# Mutating an antibody Fv against a DUF5340 domain-containing protein

The target was a DUF5340 domain-containing protein from Cyanophyceae.

Target sequence: MSAQQNSSLPVPLPSTIHYEVPLRILEQKTMKAIPIRGSQQQLVHELMVTLRKAVAQQKRLEETFEQAGLPIEHHWSVETIAGEKPSPPQ

Starting Fv, numbered sequentially along each chain: VH: QVQLQQSGPEDVKPGASVKISCKASGYSVSTSDYEWNWVKQSPGKGLEWLAHIYYDGSAYYNPSLKSRATLTVDKSSSTVYLELRSLTSEDSSVYYCARSDQYSEILGLDYWGQGTTVTVSS VL: DIVMTQTPSSLPVSLGDQASISCRSSQSVTDSDGDNYLEWYLQKPGQSPKLLIYKASNRFSGVPDRFSGSGSGTDFTLKISRVEAEDLGIYYCFQNYYLPKTFGAGTKLELK

Predicted starting complex, target first:
């Protein structure tokens, strides 16, 4: 029997908070703190693009689990107990 | 089907404020993936991007607004608001809300409201 | 701010003509993976704008294959292979790589 057919526990995946917190900091704080200069502004935009693409990749991965009938759950920390709904830090 | 329904036309005097609503309905309305954008179109002129806001209330404003705008989200009613303050005749325009999915392979403003006409007359 | 320069401002055509619209950005809107953060919108009279092309060359759902986008970096083109009456209106290019996001001034596609 494959491990996936016998599992009743959701597949743990990172919470989108892991990507969204740094995205919002970059956009709302970092971009406001730097003067309009080509090199630093562009590097910040590239970092934001990288984070958005990482979320897009995770969403594609989650779609494959859903199509395979595998439930998923989102964890914000490694210490989150399996099956417990994740909570963001304050 | 996602629909964006905006509040009706506003006829106001210079120096006043206006608050425009954009109510989203449909399957994906409350997801944190979406950017809710506002776009201005002056009579006989093109489009100007004004601002966006995320589900968590985080917003970015075009500097052209000169700190005269505030975006808010009411999650319980799936409604996004644009408040414009200290209005002048230059603010007479049609204002659109529009949605994008910040994580989608299909990037772009895929759904638009019908527009809200604001007329500032002295 | 990134300036988006569209040419021409007005493009008179006959139905069935090929049309070509240019958009140039003041800075590159292409990321390190080669993705282009450039979109094309059509606004028909009395309507809201509608998304036609995203990432410079991908047609949005329901957009006819007579529309094609191309370009990279700072230079982008929208082509219509056979103009139909429903294609008339104002075309805008739009960059969403830098903040603030910016539109081009528009190109009015109109009958001769």
């Amino acid at each position: 029997m494959s491990a996936q057919q016998n599992s009743s526990l959701p597949v743990p995946l990172p919470s989108t908070i892991h990507y969204e917190v740094p995205l919002r900091i970059l956009e709302q704080k970092t971009m406001k703190a730097i003067p309009i200069r080509g090199s630093q502004q562009q590097l910040v935009h590239e970092l934001m693009v990288t984070l958005r693409k990482a979320v897009a990749q995770q969403k594609r991965l989650e779609e494959t689990f859903e199509q395979a009938g595998l439930p998923i759950e989102h964890h914000w920390s490694v210490e989150t107990i399996a099956g417990e709904k994740p909570s963001p830090p304050q | 089907q996602v629909q964006l329904q905006q509040s009706g036309p506003e006829d106001v005097k210079p120096g006043a404020s206006v608050k425009i609503s954009c109510k989203a309905s449909g399957y994906s309305v409350s997801t944190s993936d979406y950017e809710w954008n506002w776009v201005k179109q002056s009579p006989g002129k093109g489009l100007e991007w004004l601002a966006h806001i995320y589900y968590d209330g985080s917003a970015y404003y075009n500097p052209s607004l000169k700190s005269r705008a505030t975006l808010t989200v009411d999650k319980s009613s799936s409604t996004v608001y644009l408040e414009l303050r200290s209005l002048t005749s230059e603010d007479s325009s049609v204002y659109y809300c529009a949605r994008s999915d910040q994580y989608s392979e299909i990037l772009g403003l895929d759904y638009w409201g019908q527009g809200t006409t604001v007329t500032v007359s002295s | 701010d990134i300036v988006m320069t569209q040419t021409p401002s007005s493009l008179p055509v006959s139905l069935g003509d090929q049309a070509s619209i240019s958009c140039r950005s003041s800075q590159s809107v292409t990321d390190s993976d080669g993705d282009n953060y450039l979109e094309w919108y059509l606004q028909k009279p009395g309507q809201s704008p509608k998304l036609l092309i995203y990432k410079a060359s991908n047609r949005f759902s329901g957009v006819p294959d007579r529309f094609s986008g191309s370009g990279s970096g700072t230079d982008f083109t929208l082509k219509i292979s056979r103009v139909e009456a429903e294609d008339l209106g104002i075309y805008y290019c739009f960059q969403n790589y830098y903040l603030p996001k910016t539109f081009g001034a528009g190109t009015k596609l109109e009958l001769k």

All structures and binding effects here were predicted by a model, and none was measured experimentally.

## VL Asn96His + Leu99Gln

Both mutations sat in CDR-L3, where VL Leu99 rested against target Glu27 and VL Asn96 had no steady target contact. This mutant's predicted binding was stronger than that of the starting design, so it became the reference.

VL Gln99 kept the packing and added a hydrogen bond to target Glu27, while VL His96 made no lasting contact. Elsewhere, VH Gln102 moved its hydrogen bond from target Arg24 to Arg52. An amide plausibly suited the target's carboxylate better than leucine did, but neither mutation was tested alone.

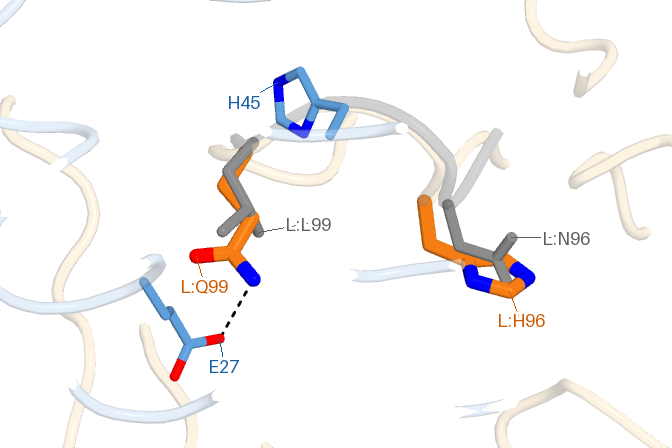
VL Asn96His + Leu99Gln, with old side chains in gray, new ones in orange, and target Glu27 and His45 in blue. Here and below, any dashes link polar atoms that lie close in one sampled model; a bond that most other predictions lack is treated as absent in the text.

## VH Gln102Phe

VH Gln102, in CDR-H3, was hydrogen-bonded to target Arg52. Once phenylalanine replaced it, the Fv was expected to grip the target more loosely than the reference did.

The ring lay against target Leu23 and Arg52, but the hydrogen bond was gone, as were those from VH Ser32 to target Glu20 and from the VH Ala59 backbone to target Gln28. The added packing apparently did not repay these polar losses.

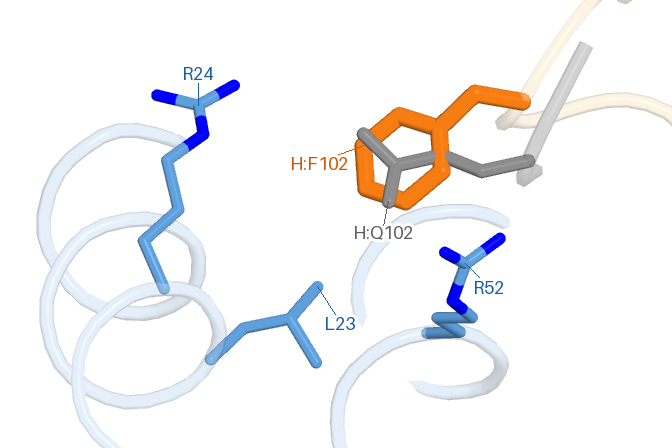
VH Gln102Phe beside target Leu23, Arg24 and Arg52.

## VL Asp35Thr

VL Asp35, in CDR-L1, formed a salt bridge with target Lys53. With threonine there, the modelled grip was far worse.

The mutant could not be placed reliably on the target, so its contacts were unknown. VL Asp31 and Asp33 also paired with target Lys53, and removing a charge may have undermined this acidic cluster.

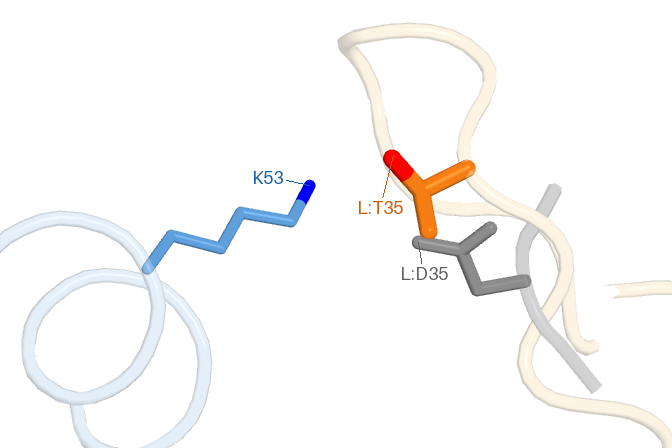
VL Asp35Thr with target Lys53.

## VH Tyr60Phe

VH Tyr60, in CDR-H2, leaned on target Glu27, and this mutation removed only its hydroxyl. Computed binding was on par with that of the reference, which kept its tyrosine.

VH Phe60 packed against the same glutamate, suggesting that the ring did the useful work and the hydroxyl added little.

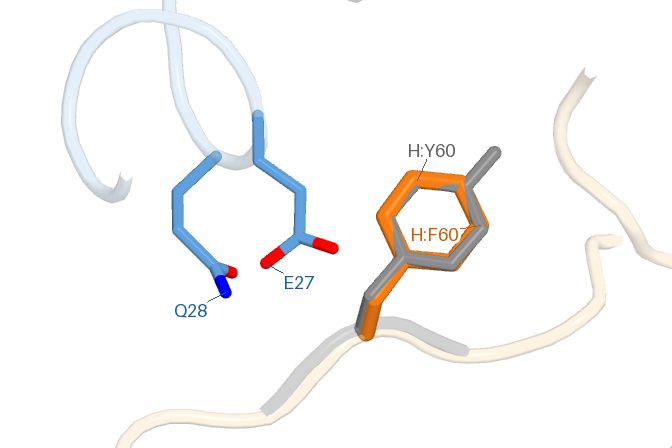
VH Tyr60Phe near target Glu27 and Gln28.

## VL Asp31Asn + Tyr98Gln

In CDR-L1, VL Asp31 touched target Val49 and formed a salt bridge with Lys53. In CDR-L3, VL Tyr98 lay against target His45. Once both became amides, the Fv was predicted to hold the target far more loosely than the reference did.

No dependable bound structure emerged. Neutralizing another partner of target Lys53 could have been responsible, as could losing the aromatic ring, and the double mutant could not separate the two.

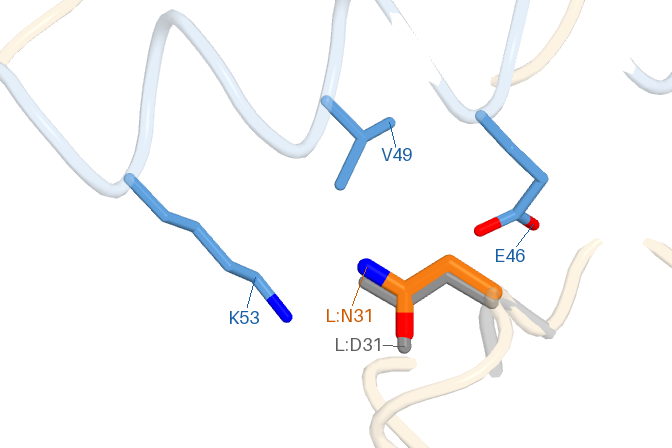
VL Asp31Asn, with the mutant laid onto the earlier design's pose, beside target Glu46, Val49 and Lys53.

## VL Tyr97Arg

VL Tyr97, in CDR-L3, hydrogen-bonded to target Glu46 and packed against Val49. With arginine, the Fv gripped worse in the prediction.

VL Arg97 formed a salt bridge with target Glu46 but gave up the valine contact, and VH Ser58 lost its hydrogen bond to target Arg24. Tyrosine probably fitted better because it served a polar and a nonpolar neighbor at once.

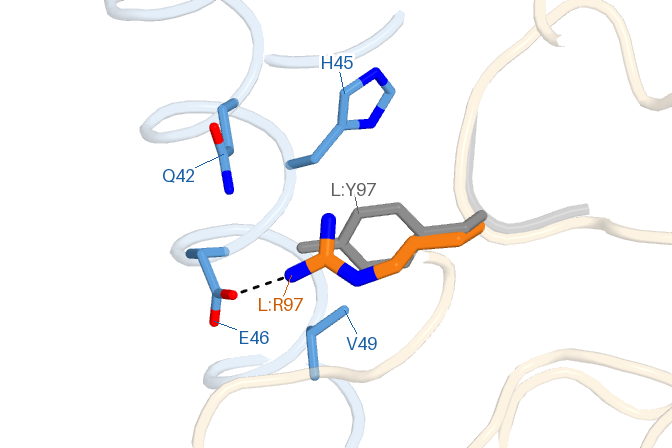
VL Tyr97Arg among target Gln42, His45, Glu46 and Val49.

## VH Leu107Pro

VH Leu107 sat in CDR-H3 without any persistent target contact. The proline mutant's modelled binding was stronger than that of the reference. It became the new reference, carrying VL Asn96His + Leu99Gln with it.

VH Pro107 had no steady contact either, but VH Tyr60 and VL Gln99 now packed against target Met31, and VH Tyr103 against target Glu20. Proline restricts the backbone, so it may have favored a loop shape that seated the other residues better.

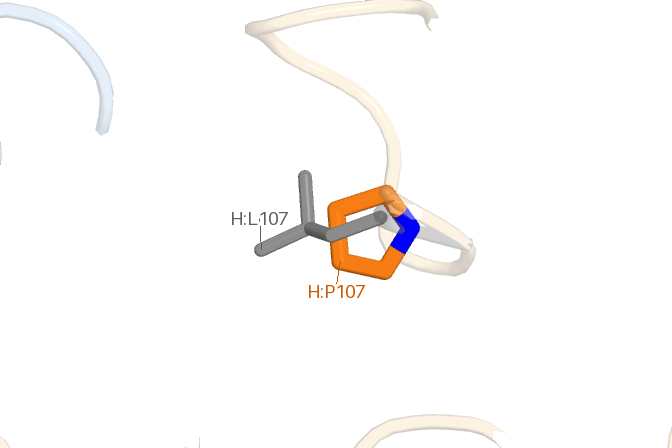
VH Leu107Pro, with no target residue close enough to be drawn.

## VL Tyr98Arg

In the new reference, VL Tyr98 rested on target Gln42 and His45. Once it became arginine, the Fv was expected to grip far more loosely.

VL Arg98 still touched target His45 and hydrogen-bonded to Gln42, so local contacts hardly explained the size of the drop. Farther away, VH Glu35 lost a salt bridge to target Arg52 and VH Tyr54 lost a hydrogen bond to target Glu27, hinting at a wider shift in fit.

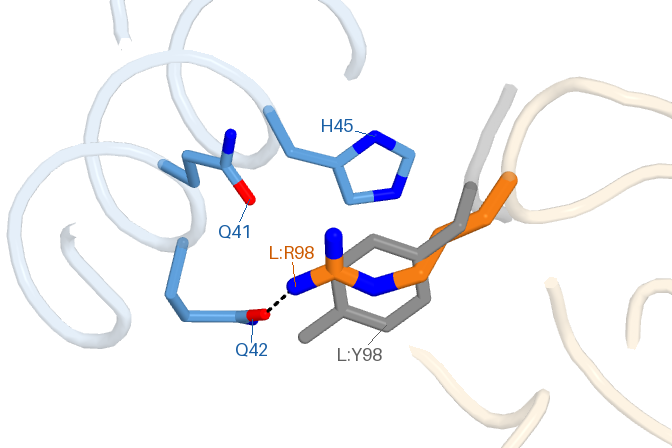
VL Tyr98Arg alongside target Gln41, Gln42 and His45.

## VL Gln99Lys

VL Gln99 hydrogen-bonded to target Glu27, packed against Glu27 and Met31, and made a backbone hydrogen bond with target His45. With lysine, the computed grip was far worse.

VL Lys99 gained a salt bridge to target Glu27 but lost the Met31 and His45 contacts and brought a positive charge close to target Arg52. That arginine also lost its salt bridge with VH Glu35. Neutral glutamine likely suited this spot because it could bond to the acid without repelling the base.

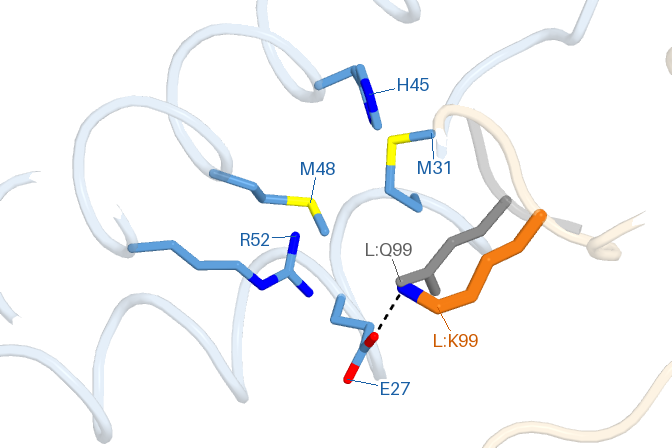
VL Gln99Lys with target Glu27, Met31, His45, Met48 and Arg52.

## VL Ser32Gly

VL Ser32, in CDR-L1, held target Glu46 through side-chain and backbone hydrogen bonds. The glycine mutant's predicted binding was weaker than that of the reference.

VL Gly32 only grazed the glutamate, and target Met31 lost its packing with VH Tyr60 and VL Gln99. Removing the hydroxyl, and perhaps loosening the loop, was the likely cost.

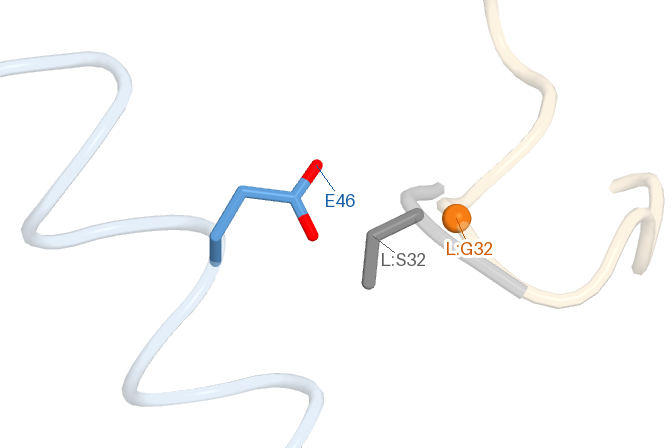
VL Ser32Gly next to target Glu46.

## VH Tyr60Asn

The ring of VH Tyr60 now lay against both target Glu27 and Met31. Once asparagine took its place, the modelled Fv held on more loosely than the reference did.

VH Asn60 hydrogen-bonded to target Glu27 and Gln28 but no longer reached Met31, and VH His52 lost its hydrogen bond to target Glu27. Together with the earlier phenylalanine mutant, this suggested that aromatic packing mattered more here than extra hydrogen bonds.

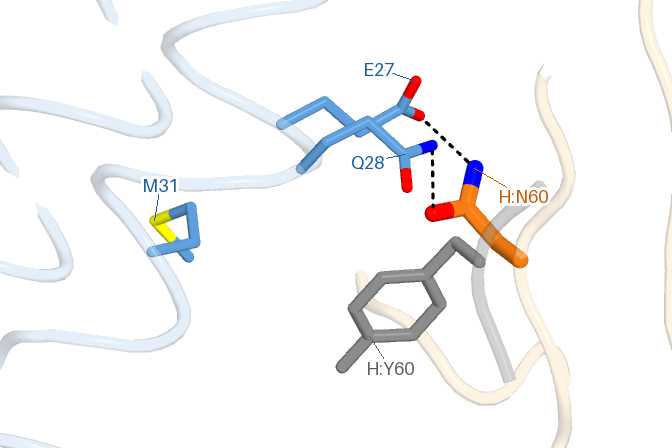
VH Tyr60Asn near target Glu27, Gln28 and Met31.

## VH Asp56Gly

VH Asp56, in CDR-H2, formed a salt bridge with target Arg24. With glycine, the Fv was predicted to grip far worse.

VH Gly56 made no stable contact, and the hydrogen bonds from VH Ser58 to target Arg24 and from VH Tyr103 to target Glu20 disappeared too. The aspartate probably anchored the loop on the arginine, although glycine's flexibility may have added to the loss.

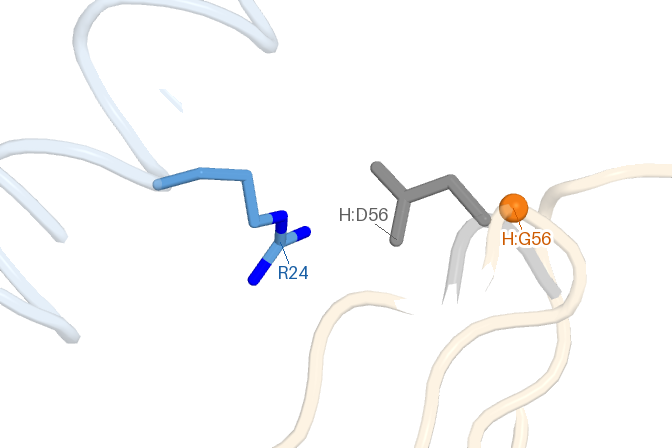
VH Asp56Gly with target Arg24.

## VH Tyr54Arg + VL Tyr98Ile

VH Tyr54, in CDR-H2, packed against target Arg24 and Glu27 and hydrogen-bonded to the latter, while VL Tyr98 lay on target Gln42 and His45. This mutant's computed binding was far weaker than that of the reference.

VH Arg54 formed a salt bridge with target Glu27 but sat near the like charges of target Arg24 and Arg52. VL Ile98 merely brushed target His45. Both repulsion and lost packing were plausible causes, and neither was isolated.

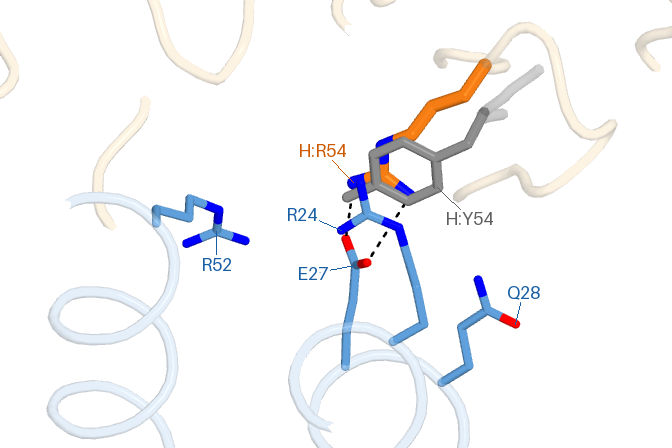
VH Tyr54Arg among target Arg24, Glu27, Gln28 and Arg52.

## VH Tyr103Arg + VL Tyr97Arg

VH Tyr103, in CDR-H3, hydrogen-bonded to target Glu20 and nestled against Glu20, Arg52, Val55 and Lys59. VL Tyr97 bonded to target Gln42 and Glu46 and touched Val49. Once both were arginines, the expected grip was far looser than that of the reference.

The prediction did not settle on a trustworthy complex. VL Tyr97Arg alone had already hurt an earlier reference, and VH Arg103 may have added repulsion from target Arg52 and Lys59, though its share was unknown.

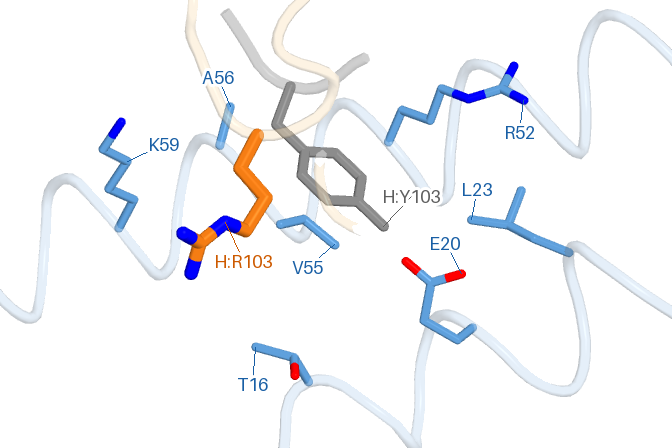
VH Tyr103Arg with surrounding target residues, including Glu20, Arg52, Val55 and Lys59.

## VL Ser32Asn

This mutation returned to VL Ser32 and its hydrogen bonds with target Glu46. With asparagine, the Fv gripped worse in the model.

VL Asn32 kept those bonds and even packed against the glutamate, so the local contacts did not explain the result. Packing was lost elsewhere, at target Met31 and Gln42. Since glycine also cost the Met31 contacts, serine's size may have helped set the overall fit.

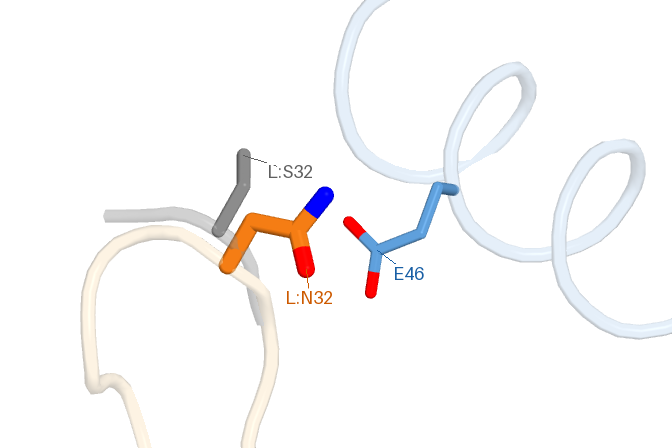
VL Ser32Asn beside target Glu46.

## VH Leu107Pro + VL Asn96His + VL Leu99Gln

The best design carried these three mutations. Its predicted binding was far stronger than that of the starting Fv, with moderate confidence in the modelled interface.

Final Fv: VH: QVQLQQSGPEDVKPGASVKISCKASGYSVSTSDYEWNWVKQSPGKGLEWLAHIYYDGSAYYNPSLKSRATLTVDKSSSTVYLELRSLTSEDSSVYYCARSDQYSEIPGLDYWGQGTTVTVSS VL: DIVMTQTPSSLPVSLGDQASISCRSSQSVTDSDGDNYLEWYLQKPGQSPKLLIYKASNRFSGVPDRFSGSGSGTDFTLKISRVEAEDLGIYYCFQHYYQPKTFGAGTKLELK

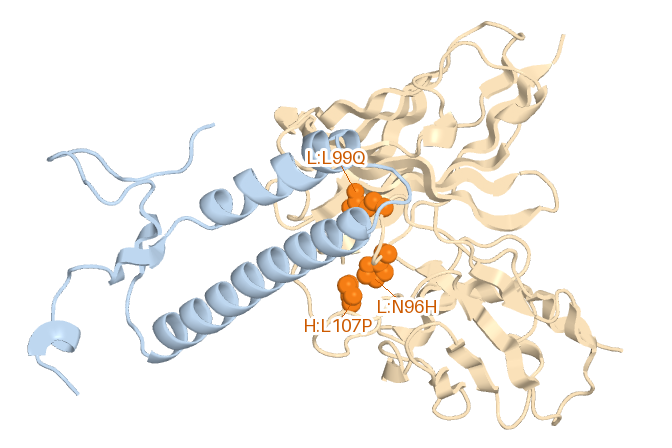
The whole final complex, with the target in pale blue, the Fv in pale orange, and side chains that differ from the start as orange spheres.

On this helical surface, the predictions favored acids facing the target's basic residues: VL Asp31, Asp33 and Asp35 around target Lys53, and VH Asp56 at target Arg24. They favored aromatic rings for packing, with tyrosine or phenylalanine at VH position 60 and tyrosine at VL positions 97 and 98. VH Tyr54 and Tyr103 also looked worth keeping, though each was changed only in a double mutant.

Neutral polar side chains were preferred at VL Ser32 for target Glu46, VL Gln99 for target Glu27, and VH Gln102 for target Arg52. Proline was favored at VH position 107, presumably for loop shape.

The predictions argued against removing the acidic anchors, resizing VL Ser32, or trading interface tyrosines for arginine. They also discouraged aiming a positive charge at target Glu27, where a new salt bridge came with the like charge of target Arg52 close by.